Designing a minibinder against a Bacteroidota OST-HTH/LOTUS domain

A phenylalanine stood on a loop at one edge of the site, offering an aromatic ring between an arginine and a lysine. It belonged to the target, an OST-HTH/LOTUS domain-containing protein from Bacteroidota, of which the sequence here may be a single domain. Every structure and outcome described below was computed, and none was measured.

Target: KKSSKANYDKITSKDIQLISQTIEDLADDDGWAFLGDVGSLLQKKQPNFDSRNYGFAKLTPLISSIDTFEIDKRESGNGRFKLVYVRIQEKKTKKHSRRKRTV

Starting binder, 84 residues: QEEEDEEDEEEIEELVRRFFRFLLKILKKNPNFSEDELERIVKYYFENMFDPDDGDFNGEVYKILERMMLRRIMEKFKKYLKKQ

Computed backbone of the complex, before any changes:
């Protein structure tokens, strides 16, 4: 049966705002936030928040389903596991790539 | 393999320090949070820090790392409570 969304909550703009604010609160200078931190802070901000309410076993696939966010899976220093980072996708706010004419 | 275990231990310790700094920020803003709330915050941290698409073997490694990190976090938390 393929009814993963039959009885699940739908992702709303309020949910996206909550996740976005959480990422911004935790982001480093490059805009990346450690997903473990994001998950814990989400739980603190809204104790009823759980990715399983939306039909996702983990937070990573929930966030991956939302176009607003970007996931980066980084290998640990020894390569034995991967750590998950997230940021708000900022294609619209990227600096322009201009041809340099003076250098 | 002993070299890999030493690197894992150092990286795990960095993750524990990172989480404990984060936890202290939460405690500072909400000193009256419950023990149940702490357990949920810790559990949710572990559940979401690793790539869920790693295979079955990574699931086994994940469980070992979670157990090691939880033990060390609780040790640091107990020391924090004693210092006040």
């Amino acid at each position: 049966k393929k009814s993963s969304k039959a009885n699940y909550d739908k992702i709303t703009s309020k949910d996206i705002q909550l996740i976005s604010q959480t990422i911004e609160d935790l982001a480093d200078d490059d805009g990346w936030a450690f997903l473990g931190d994001v998950g814990s802070l989400l739980q603190k901000k809204q104790p009823n928040f759980d990715s399983r309410n939306y039909g996702f076993a983990k937070l990573t696939p929930l966030i991956s389903s939302i176009d607003t966010f970007e996931i980066d899976k980084r290998e640990s220093g020894n390569g034995r596991f991967k750590l998950v980072y997230v940021r708000i996708q900022e294609k619209k706010t990227k600096k322009h790539s201009r041809r340099k004419r003076t250098v | 393999q002993e070299e890999e275990d030493e690197e894992d231990e150092e990286e795990i310790e960095e993750l524990v320090r990172r989480f404990f700094r984060f936890l202290l920020k939460i405690l500072k803003k909400n000193p009256n949070f419950s023990e149940d709330e702490l357990e949920r915050i810790v559990k949710y941290y572990f559940e979401n820090m690793f790539d869920p698409d790693d295979g079955d073997f990574n699931g086994e490694v994940y469980k070992i790392l979670e157990r090691m990190m939880l033990r060390r976090i609780m040790e640091k938390f107990k020391k924090y409570l004693k210092k006040q």

That phenylalanine was the target's F81. The binder's first helix reached from this loop, across the target's strand residues F34 and L83, to its K44. The binder's second helix lay along the target's helical stretch from L35 to K44, and the following loop paired with the backbone of the target's K82 and V84. Each variant carried one or two replacements in the binder and was compared with the template, meaning the best design up to that point.

The first variant combined E7->Q with Y45->N and was expected to hurt binding. The binder's E7 had only grazed the target's N78, whereas Y45 had rested on the target's F34, G36 and D37 and made a backbone hydrogen bond with its S40. The variant could not be placed reliably on the target. Losing the broad tyrosine ring seemed the likelier cause, although neither replacement was tested alone.

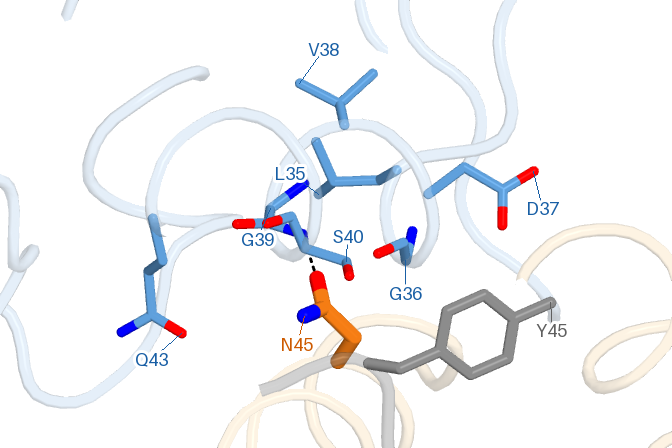
Y45->N near the target's G36, D37 and S40, with the old side chain in gray, the new one in orange and target residues in blue. These views use one predicted model apiece and draw its polar contacts as dashes; the text goes by what most predictions agree on, which may be fewer bonds.

I41->F, in the second helix, was expected to help. Isoleucine had contributed a backbone hydrogen bond with the target's S40. Phenylalanine kept it and also lay against the target's S40 and K44, while the binder's F22 gave up its contacts with the target's S40 and L41. The ring probably covered surface that isoleucine could not reach, since a lysine offers a long hydrocarbon stem as well as a charge. This variant became the template.

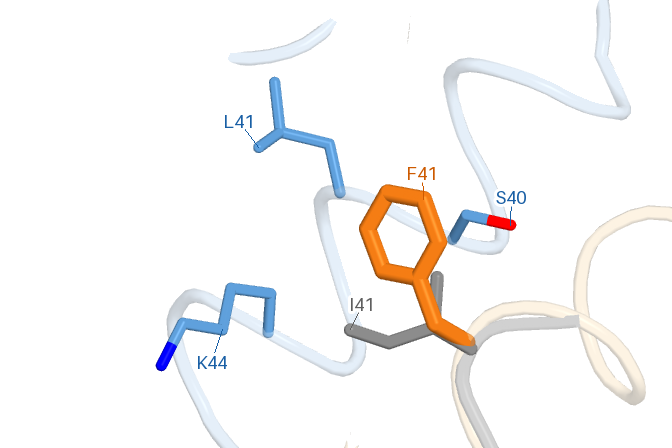
I41->F beside the target's S40, L41 and K44.

Adding a hydroxyl to that ring, F41->Y, was expected to hurt. Tyrosine retained the backbone bond and the contact with the target's K44, but its packing moved from the target's S40 to Q43. The binder's N30 and F33 also lost touch with that lysine. The hydroxyl may have forced a less favorable ring position, and F41 stayed.

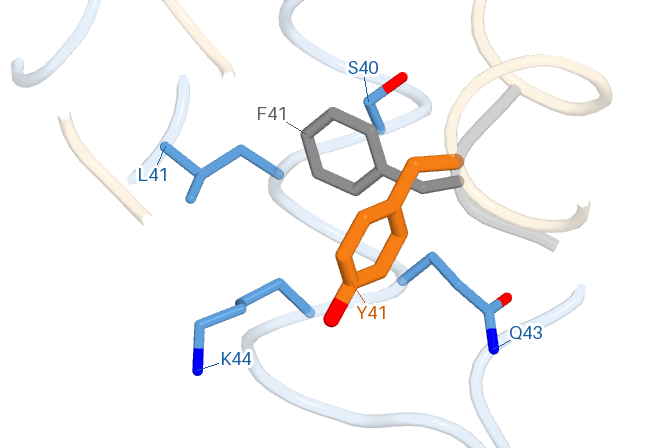
F41->Y among the target's S40, Q43 and K44.

N48->H, at the end of the second helix, was also expected to hurt. Asparagine had nestled against the target's L35 and L59 and formed a hydrogen bond to the L59 backbone. Histidine touched both leucines without making that bond, suggesting that a polar ring was a poor stand-in for a compact amide here.

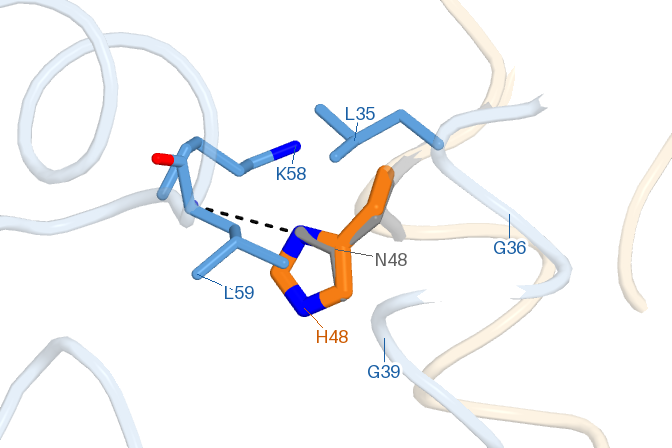
N48->H near the target's L35 and L59.

The charge reversal E37->R was expected to hurt badly. The binder's glutamate had formed a salt bridge with the target's K44, and with arginine in its place no dependable binding position emerged. Repulsion between the two positive side chains was a reasonable explanation.

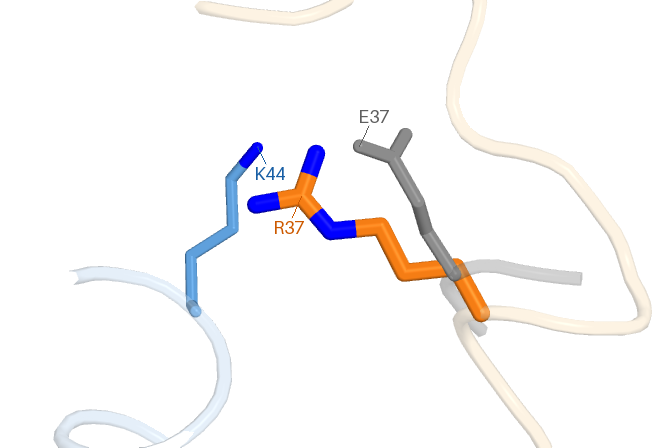
E37->R near the target's K44, with the variant laid onto the earlier design's pose.

For N48->F, the expectation was that binding would be hurt considerably. Phenylalanine pressed against the target's L35, G39 and L59 but could not supply asparagine's side-chain hydrogen bond. Although leucine neighbors might seem to invite a hydrophobic ring, this result and the histidine one pointed to limited room beside a polar backbone.

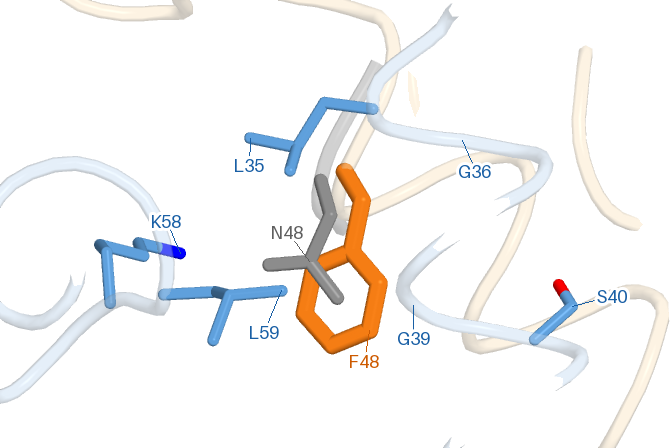
N48->F among the target's L35, G39 and L59.

F57->K, in the loop before the third helix, was expected to make little difference. The binder's phenylalanine had touched the target's F81, while lysine found no lasting partner. That ring-to-ring contact was apparently dispensable, but nothing was gained and the template kept F57.

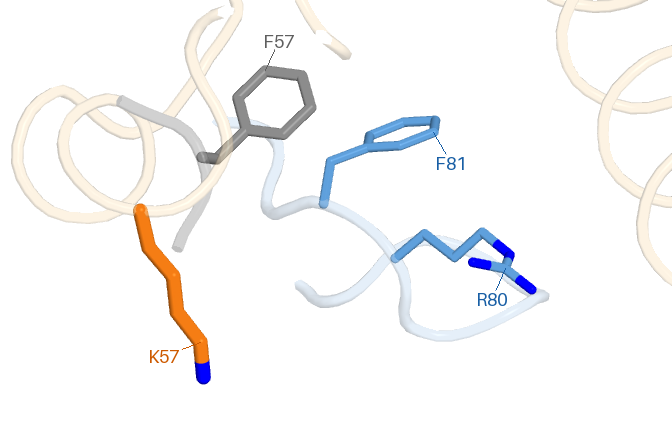
F57->K near the target's R80 and F81.

Together, P52->L and Y62->E were expected to hurt. Proline had sat against the target's T60, whereas leucine met its F81. Neither tyrosine nor glutamate at binder position 62 held a steady target contact. Removing proline may have loosened the loop, and glutamate may have disturbed the third helix, but their effects could not be separated.

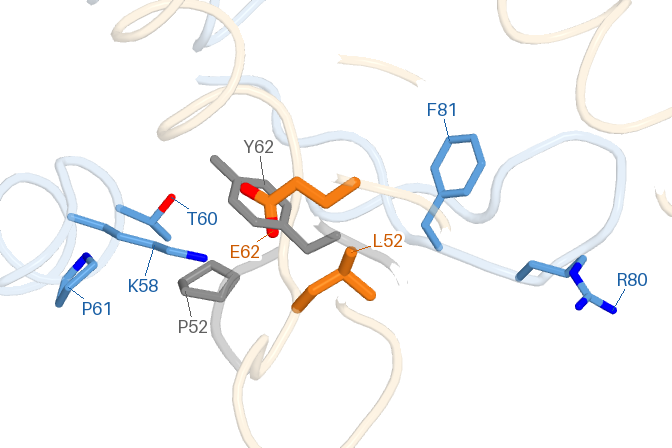
P52->L and Y62->E with the target's K58, T60 and F81.

The pair E4->V and F22->L was expected to help. Valine gave up E4's salt bridge with the target's R80 and made no consistent contact, while leucine touched the target's L26 and D37 just as phenylalanine had. Elsewhere, the binder's D5 gained a hydrogen bond to the target's N78, and its L15 moved off the target's F81 and onto F34. The first helix may have settled differently, though the contacts did not show which replacement mattered. Both entered the template.

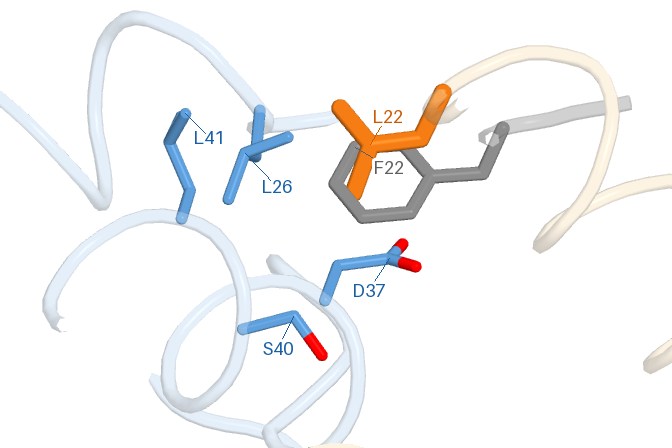
F22->L beside the target's L26, D37 and S40.

Enlarging a ring in the loop between the first two helices, F33->W, was expected to help as well. Both residues leaned on the target's K44, and the wider indole plausibly covered the lysine better. Farther away, the binder's D56 gained a salt bridge with the target's K82 and its V61 reached the target's F81, while its Y44 and E47 lost contacts with the target's D50 and R52, respectively. W33 was carried forward.

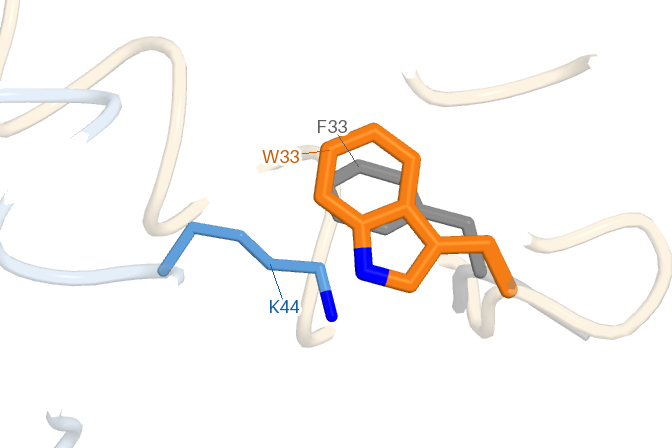
F33->W against the target's K44.

Removing a side chain with N48->G was expected to hurt severely. In this template, asparagine fitted against the target's L35, G39 and L59, though its earlier hydrogen bond was no longer evident. Glycine merely brushed the surface. With rings already disfavored, the position seemed to need a modest side chain that filled the space, and glycine's flexibility may also have weakened the helix end.

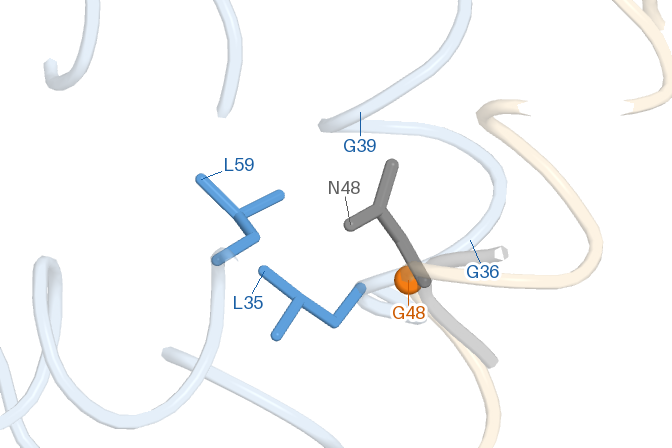
N48->G near the target's L35, G39 and L59.

Y44->Q, in the middle of the binder's second helix, was expected to hurt a great deal. Tyrosine had lain against the target's Q43, which glutamine scarcely reached, and the binder's W33 also came away from the target's K44. A flat, rigid ring probably supported this helix pairing better than a flexible polar chain.

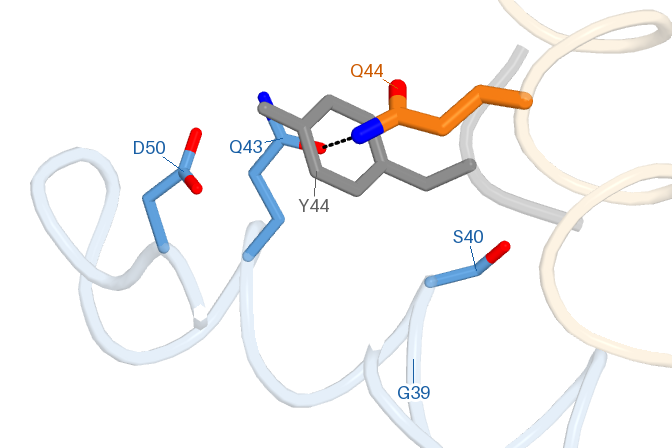
Y44->Q near the target's G39, S40 and Q43.

Binding was expected to be hurt markedly by N30->L, just after the first helix. Asparagine had made only glancing contact with the target's K44. Leucine packed against it, but the binder's I26 no longer did. Asparagine often suits the backbone shapes found at helix ends, so it may have mattered mainly for the binder's own loop.

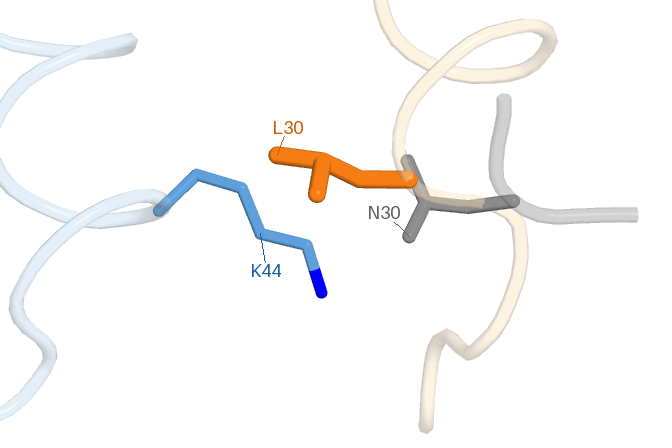
N30->L beside the target's K44.

M49->A with F50->L, after the second helix, was expected to hurt substantially. Alanine preserved methionine's contact with the target's F34 and its backbone hydrogen bond with the target's V84. Leucine met the target's F81, whereas phenylalanine had only skimmed its T60, K82 and V84. These contacts did not explain so large a setback. Shrinking both side chains may have left the loop poorly supported, but neither could be blamed individually.

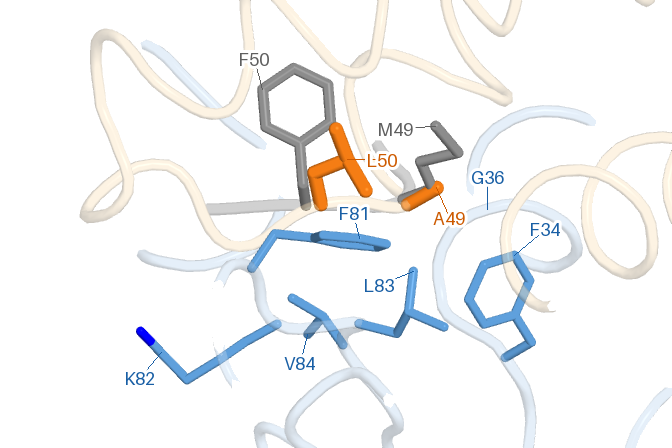
M49->A and F50->L with the target's F34, F81 and V84.

D8->H, early in the first helix, was expected to hurt heavily. Aspartate had formed a hydrogen bond to the target's S76 and touched its F81. Histidine lay against the target's R80 and F81 but lacked the bond. A small acidic group probably suited this serine- and arginine-bearing loop better than a largely neutral ring.

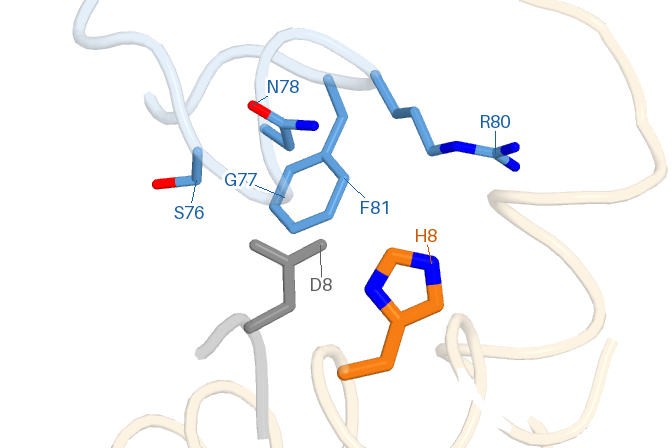
D8->H near the target's S76, R80 and F81.

Further along that helix, L15->F was expected to hurt. Leucine had spanned the target's F34 and L83. Phenylalanine kept L83 but exchanged F34 for the target's F81, and the binder's D8 lost its own contact with F81. The larger ring seemed to fit the strand surface less well.

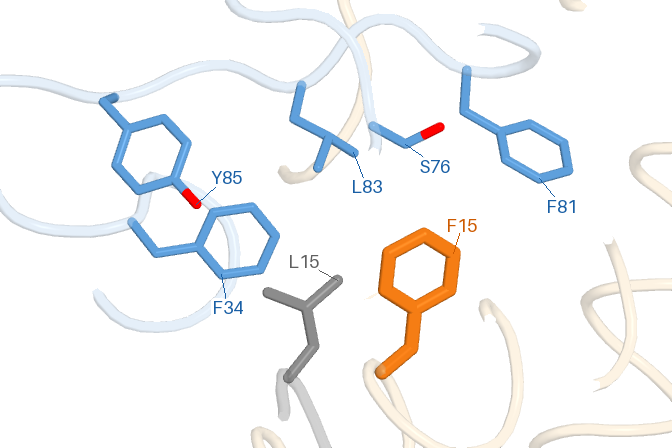
L15->F among the target's F34, F81 and L83.

Near the binder's N terminus, E2->I was expected to hurt. Glutamate had formed a salt bridge with the target's R80, which isoleucine hardly touched. The binder's D8 picked up a bridge to the same arginine, but that apparently did not make up for the missing charge.

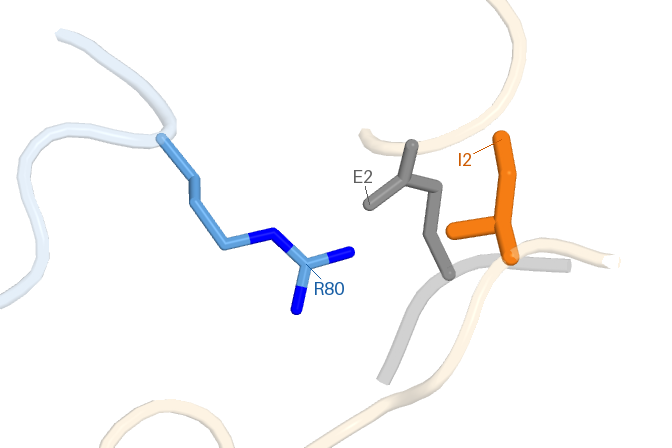
E2->I beside the target's R80.

N48->Y was expected to hurt sharply. Tyrosine kept asparagine's contacts with the target's G39 and L59 but lost L35, and the binder's F41 lost its backbone bond with the target's S40. A bulky ring may have levered the second helix out of place. This agreed with the other results at position 48, where both larger side chains and glycine had fared worse than asparagine.

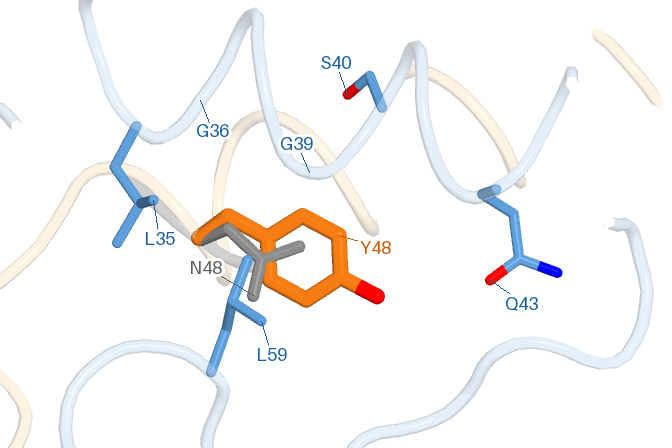
N48->Y near the target's L35, G39 and L59.

The best design overall carried E4->V, F22->L, F33->W and I41->F. It was predicted to bind far better than the starting design, and its interface was modelled with confidence.

Final binder: QEEVDEEDEEEIEELVRRFFRLLLKILKKNPNWSEDELERFVKYYFENMFDPDDGDFNGEVYKILERMMLRRIMEKFKKYLKKQ

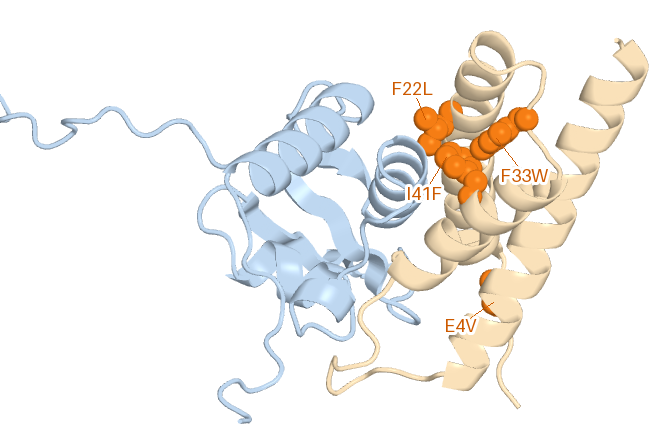
The whole final complex, with the target in pale blue, the binder in pale orange and side chains that differ from the start as orange spheres.

For this target, the predictions favored a binder whose second helix lay closely along the target's L35 to K44 stretch. Around the target's K44, they preferred aromatic cover from the binder's W33 and F41, glutamate over arginine at position 37, and the original N30 in the loop. The binder's Y44 supplied a ring against the target's Q43, and Y45 another over the target's F34, G36 and D37, although Y45 was never replaced alone. Beside the target's L35, G39 and L59, the compact N48 outperformed every alternative tried.

On the strand surface, the predictions favored the binder's L15 against the target's F34 and L83, and keeping M49 and F50 together where the binder paired with the backbone of the target's V84. The target's loop from S76 to F81 was best met by the acidic E2 and D8. In the final model, the binder's D51, D54 and D56 also paired with the target's K73 or K82, and its third helix covered the target's F81, though these contacts were not tested individually.

The changes to avoid, by these predictions, were a ring or glycine at binder position 48, a positive charge facing the target's K44, a hydroxyl on the ring at 41, glutamine at 44, leucine at 30, extra bulk at 15, and removal of the acid at 2 or 8. Added hydrophobic contact was favored only where it appeared to fit without disturbing its neighbors.